The target is a bacterial DUF6285 domain-containing protein.

Target sequence: MQDRPSAIELLEAAAQFVDREIVPNTEGARQFQSRVVANVMRIVAREIEMGERLMREEVDALAALLGHPRPHLHASEDVRREAMKLNEELSAKIRAGEADQGPFRARVFELTRRIVEDKLKIANPRYLEADLKLRQRAHS

Starting minibinder sequence: MLSEEEIFNYGFLYFFIEEIFLSIDPSDSDERFSLKALLASALGEEKGERMAEEYLKRVSSDSGLSERAKVAEEVVEEFKKEN

All structures and outcomes here were computed, not measured, with each effect judged by comparing predicted interfaces.

## Mutant 1

Changing binder asparagine 9 to tyrosine and serine 66 to tyrosine made the modelled interface deteriorate sharply, and no reliable pose emerged. Ser66, in helix 5, had packed against target Arg95 and hydrogen-bonded to Asp100, while Asn9 only grazed the target. A bulky ring may have been unable to replace the compact serine, though either mutation could have been responsible.

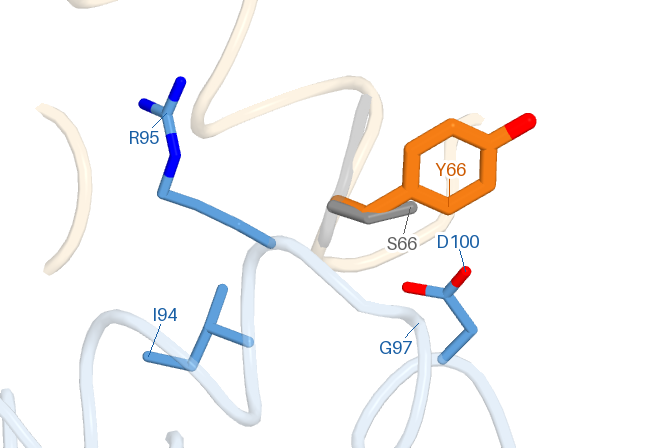
Serine 66 to tyrosine, overlaid on the earlier pose near target Arg95 and Asp100, with the old side chain gray, the new one orange and target residues blue. Each close-up shows one of several predicted models, with close polar atoms joined by dashes; the description keeps to bonds found in a majority of the models.

## Mutant 2

Binder leucine 38 to proline, serine 41 to methionine and leucine 65 to valine together gave much lower predicted affinity. The complex could not be modelled with confidence. Leu38 had rested on target Leu120 and Tyr127, and Leu65 on Ala99, Arg105 and Val108. Proline may have disrupted helix 3, and the shorter valine may have weakened packing from helix 5.

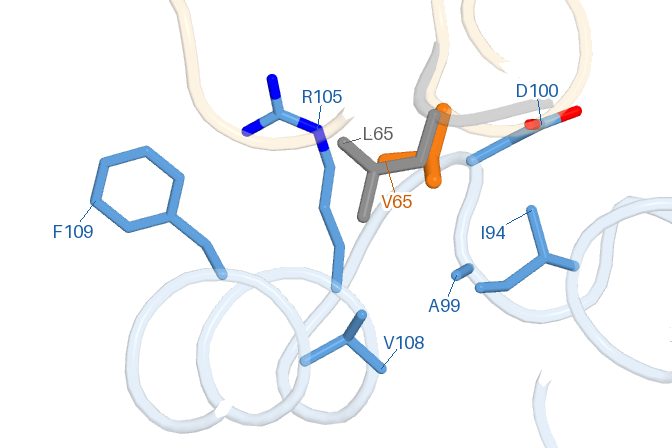
Leucine 65 to valine, with target Ala99, Arg105 and Val108.

## Mutant 3

The binder mutations phenylalanine 8 to leucine and glutamate 19 to asparagine were expected to hurt badly, leaving the binding mode uncertain. Phe8 had covered target Val36 and Val37, and Glu19 had formed a salt bridge with Lys119. Leucine offers less nonpolar surface and asparagine has no charge, so both contacts plausibly suffered.

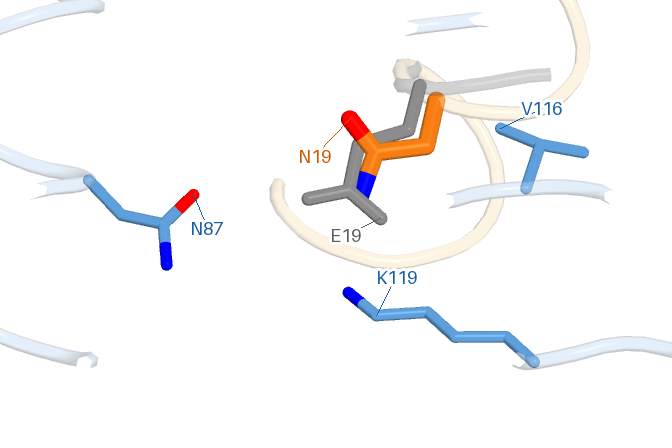
Glutamate 19 to asparagine, superimposed on the earlier pose near target Val116 and Lys119.

## Mutant 4

With binder glutamate 31 to tyrosine and serine 41 to valine, predicted affinity was far lower, and no dependable placement was found. Glu31, in helix 3, had paired with target Arg113, whereas Ser41 merely brushed Asn124. Losing the salt bridge was a likely cause, although valine's poor helix propensity may have contributed.

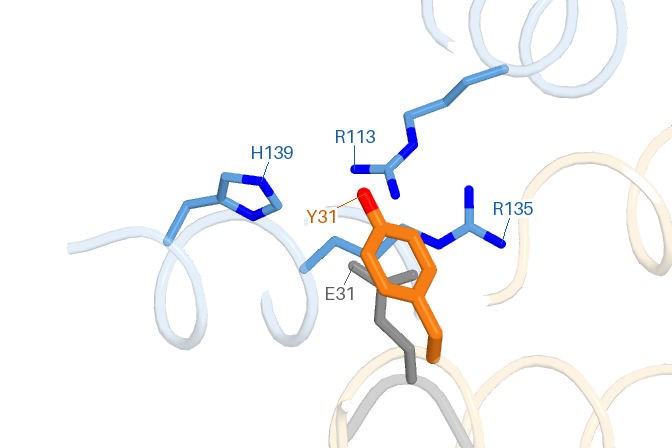
Glutamate 31 to tyrosine, overlaid on the earlier pose near target Arg113 and Arg135.

## Mutant 5

Binder phenylalanine 8 to tyrosine, phenylalanine 12 to tyrosine and aspartate 25 to glutamate improved the modelled interface. In helix 1, Phe12 had packed on target Val40 and Ile43. Tyr12 kept Ile43, exchanged Val40 for Ile122 and Ala123, and hydrogen-bonded to Glu47. Tyrosine seemed suited to this site, since its ring can cover nonpolar residues while its hydroxyl reaches a carboxylate.

Binder Tyr8 retained target Val36 but not Val37, and Glu25 stayed on the fringe near Phe109 and Arg113. No mutation was tested alone, and all three were carried forward as the current lead.

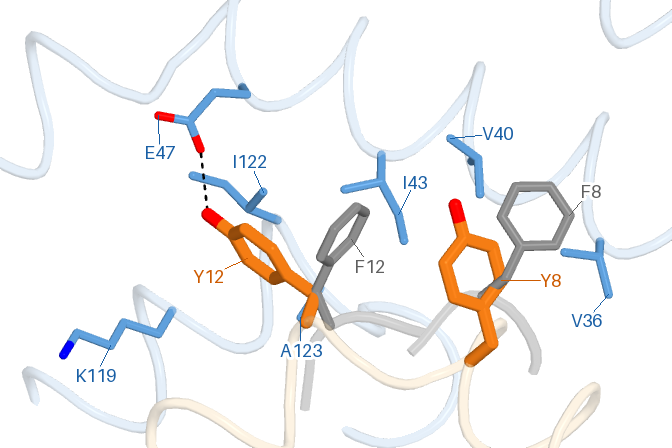
Phenylalanines 8 and 12 to tyrosine, with target Val36, Ile43, Glu47, Ile122 and Ala123.

## Mutant 6

Introducing phenylalanine 16 to tyrosine and aspartate 30 to isoleucine into the current lead was expected to hurt greatly. No trustworthy complex resulted. Binder Phe16, in a loop, had lain against target Lys119, Leu120 and Ala123, while Asp30 had no consistent partner. A hydroxyl helps only if it can hydrogen-bond, and this largely nonpolar patch may have offered it nothing.

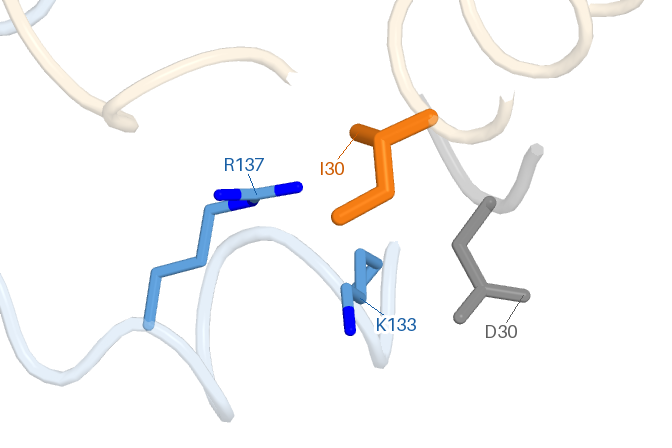
Aspartate 30 to isoleucine, laid over the earlier pose near target Lys133 and Arg137.

## Mutant 7

The modelled interface deteriorated with binder asparagine 9 to glutamine, phenylalanine 16 to proline and glycine 64 to lysine. Pro16 kept target Lys119 but lost Leu120 and Ala123, Lys64 packed against Asp100, and Gln9 made no lasting contact.

The binder also shifted. Its Phe15 took over target Leu120 and Ala123, and its Tyr14 met Ile43, but Tyr8 left Val36, Leu65 left Val108, and Ser63 lost a backbone hydrogen bond to Arg105. Neighboring rings apparently filled in for Phe16 at a cost elsewhere.

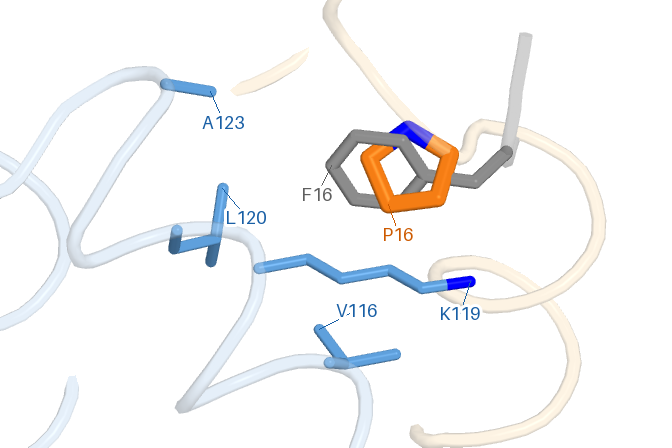
Phenylalanine 16 to proline, with target Lys119, Leu120 and Ala123.

## Mutant 8

Binder serine 3 to tryptophan, aspartate 30 to tryptophan and serine 41 to histidine lowered predicted affinity steeply. Trp3 found no partner, but Trp30 gained packing on target Leu134 and Arg135, and His41 on Tyr127. Meanwhile, binder Phe16 lost target Ala123. Bulk on helix 3 may have disturbed the fit, though the contacts did not explain so large a decline.

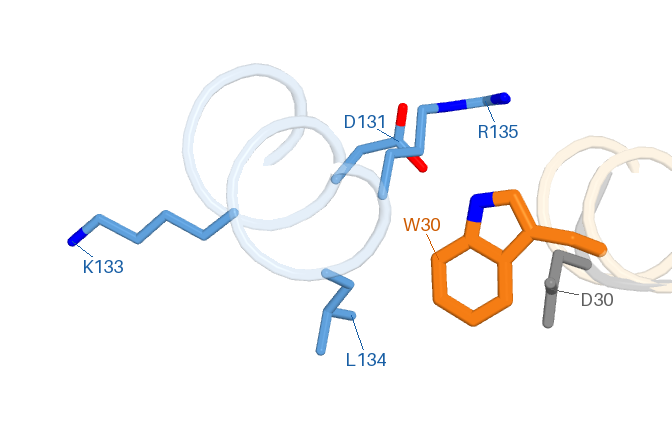
Aspartate 30 to tryptophan, with target Leu134 and Arg135.

## Mutant 9

Binder asparagine 9 to methionine, alanine 37 to glutamate and leucine 65 to valine were expected to hurt severely, and the pose was unresolved. Asn9 had made no regular contact, and Ala37 had only skimmed target Tyr127. As in mutant 2, valine may have been too short to reach target Ala99, Arg105 and Val108, but again it had accompanying mutations.

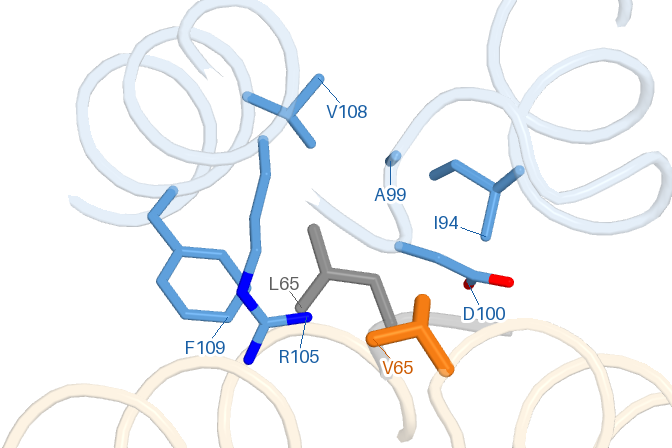
Leucine 65 to valine, with target Ala99, Asp100, Arg105 and Val108.

## Mutant 10

Predicted affinity fell far below that of the current lead with binder glutamate 6 to tryptophan, glutamate 25 to leucine and serine 34 to histidine. No convincing arrangement emerged. Of the replaced residues, only Ser34 had a firm contact, a hydrogen bond to target Asp131. Histidine can also hydrogen-bond, but its ring may not have fitted the same geometry.

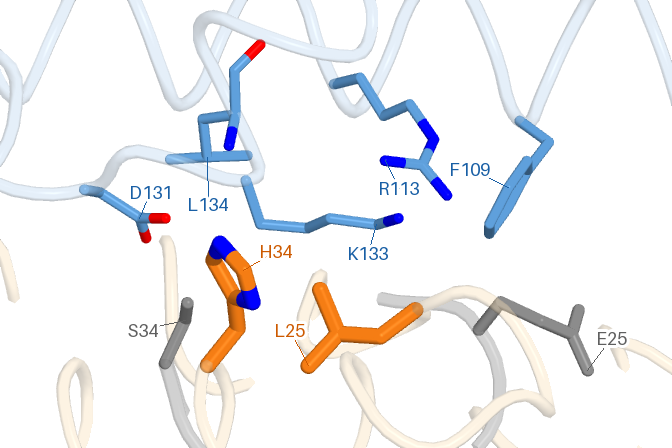
Serine 34 to histidine and glutamate 25 to leucine, overlaid on the earlier pose near target Phe109, Arg113 and Asp131.

## Mutant 11

Binder tyrosine 8 to alanine and glutamate 31 to asparagine caused a large deterioration of the modelled interface. Ala8 still touched target Val36, but with much less surface to offer. Asn31 gave up the salt bridge to Arg113 for a hydrogen bond to Arg135.

Elsewhere, binder Glu25 paired with target Arg105 and packed on Phe109, Ser34 bonded to Arg135, and Phe16 lost Ala123. The gains apparently could not offset removing a ring and a charge.

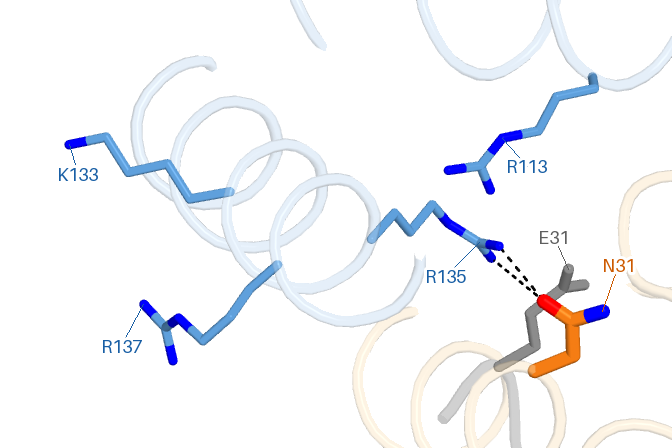
Glutamate 31 to asparagine, with target Arg113 and Arg135.

## Mutant 12

The combination of binder glutamate 6 to asparagine, asparagine 9 to methionine and isoleucine 24 to valine was expected to hurt considerably, and gave no credible pose. Neither helix 1 residue had engaged the target steadily, and Ile24 only bordered target Phe109 and Arg113. The contacts did not account for this result.

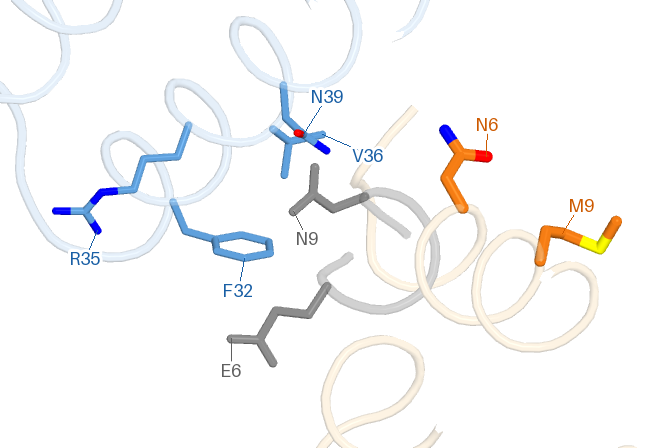
Asparagine 9 to methionine and glutamate 6 to asparagine, superimposed on the earlier pose near target Phe32 and Val36.

## Mutant 13

Binder glutamate 4 to proline and glutamate 31 to aspartate gave higher predicted affinity. Glu4 had lacked a stable contact, whereas Pro4 packed on target Val36 and Val37. Proline is often tolerated in a helix's first turn, and its nonpolar ring suits valines. Asp31 kept the salt bridge to Arg113 and added one to Arg135, suggesting that a shorter acid fitted between them.

Binder Asp30 also packed on target Arg135 and hydrogen-bonded to His139, although Glu19 came near the like-charged target Glu58. Both mutations entered the current lead, with their separate contributions unknown.

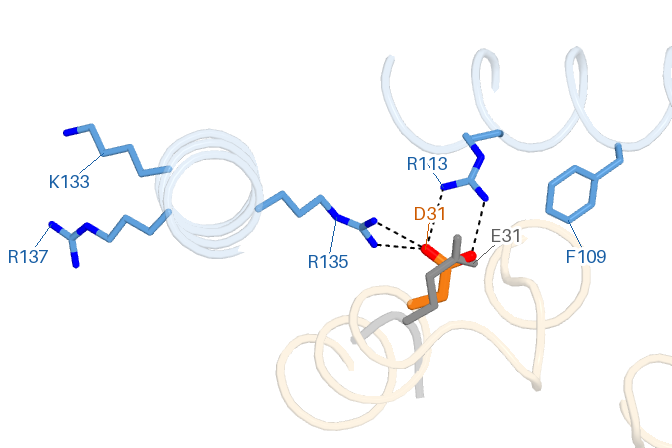
Glutamate 31 to aspartate, with target Arg113 and Arg135.

## Mutant 14

The modelled interface deteriorated greatly with binder isoleucine 24 to tryptophan, phenylalanine 33 to isoleucine and serine 66 to lysine. Trp24 gained packing on target Arg113 and Val116, and Ile33 kept Leu134. Binder Ser23 traded packing on target Thr112 for hydrogen bonds to Thr112 and Arg113.

Binder Lys66 packed on target Arg95 and Gly97 and kept the backbone hydrogen bond to Asp100, but lost the serine's side-chain bond. That loss, with a positive charge placed beside Arg95, may have outweighed the new contacts.

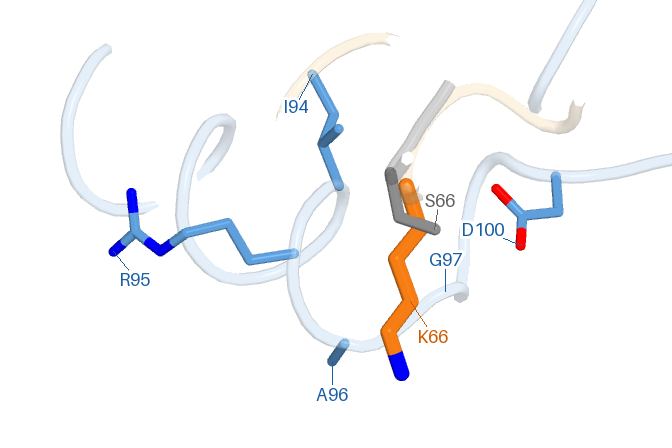
Serine 66 to lysine, with target Arg95, Gly97 and Asp100.

## Mutant 15

Binder isoleucine 7 to leucine and alanine 69 to lysine were expected to hurt substantially, and the binder could not be placed reliably. Ile7 had no persistent target contact, while Ala69, in helix 5, sat just beside target Ile94 and Arg95. A long, positive side chain there could have crowded or repelled the arginine.

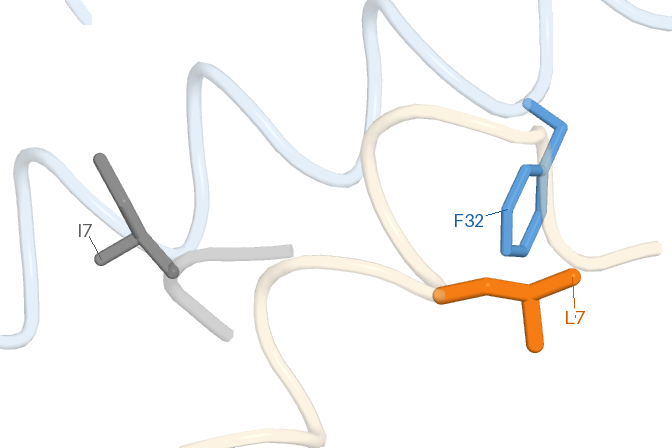
Isoleucine 7 to leucine, laid over the earlier pose near target Phe32.

## Mutant 16

Predicted affinity was much lower after binder aspartate 31 to methionine and serine 41 to arginine, with no well-defined pose. Methionine could not reproduce the salt bridges to target Arg113 and Arg135. Every neutral replacement at position 31 had fared poorly, but so had every enlargement of Ser41, so either mutation could have contributed.

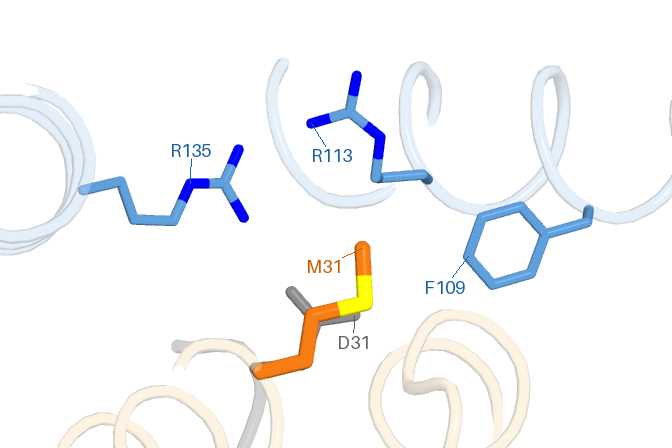
Aspartate 31 to methionine, with target Arg113 and Arg135.

## Mutant 17

With binder glutamate 18 to arginine and leucine 38 to phenylalanine, the modelled interface deteriorated. In the current lead, Glu18 of helix 2 formed a salt bridge with target Arg95, and the charge reversal removed it. Phe38 preserved packing on Leu120 and Tyr127 and added a backbone hydrogen bond to Tyr127. However, binder Tyr8 lost target Val36 and Phe16 lost Ala123, so the larger ring may also have disturbed the fit.

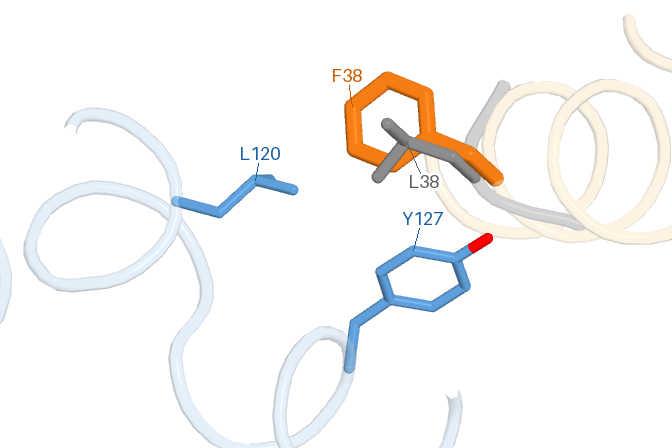
Leucine 38 to phenylalanine, with target Leu120 and Tyr127.

## Mutant 18

Binder isoleucine 7 to leucine, leucine 65 to phenylalanine and alanine 69 to lysine made predicted affinity far lower, and the pose was again uncertain. Phenylalanine may have overfilled the site formed by target Ala99, Arg105 and Val108. Yet the other two mutations had already done as poorly in mutant 15, so this showed only that Phe65 did not rescue them.

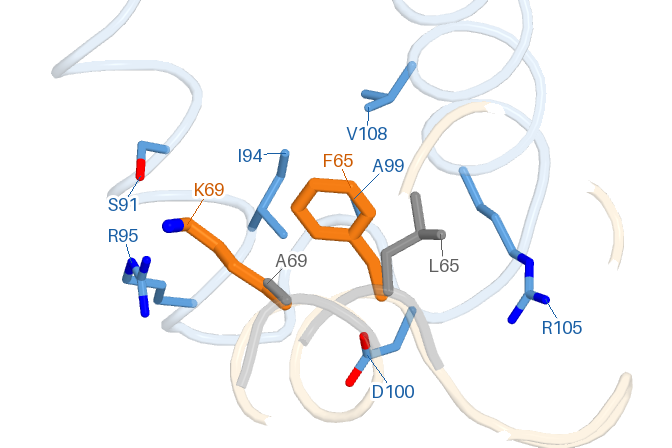
Leucine 65 to phenylalanine and alanine 69 to lysine, overlaid on the earlier pose near target Arg95, Ala99, Arg105 and Val108.

## What the predictions favored

The best design was mutant 13, which carried Pro4, Tyr8, Tyr12, Glu25 and Asp31. Its interface was confidently modelled, and its predicted affinity was far higher than at the start.

Final sequence: MLSPEEIYNYGYLYFFIEEIFLSIEPSDSDDRFSLKALLASALGEEKGERMAEEYLKRVSSDSGLSERAKVAEEVVEEFKKEN

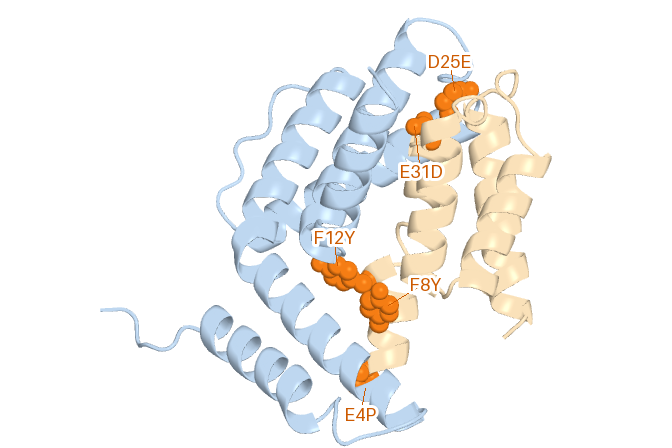
The final complex, with the target pale blue, the binder pale orange and side chains that differ from the start as orange spheres.

The predictions favored nonpolar coverage of the target helix running from Val36 to Ile43, supplied by binder Pro4 and aromatic rings at positions 8 and 12, with the Tyr12 hydroxyl reaching target Glu47. They also favored binder Phe16 against target Leu120 and Ala123, Leu38 against Leu120 and Tyr127, and Leu65 against Ala99, Arg105 and Val108.

Around this packing, the target's basic residues preferred acidic partners: binder Glu18 for Arg95, Glu19 for Lys119, and Asp31 for Arg113 and Arg135. Compact serines at binder positions 34 and 66 suited target Asp131 and Asp100.

Because mutations always came in groups, the warnings for individual positions remain inferences. The predictions argued against removing those acids, placing positive charge near target Arg95, resizing the binder's main hydrophobic anchors, or enlarging its serines at 34, 41 and 66, even where a bigger side chain gained contacts.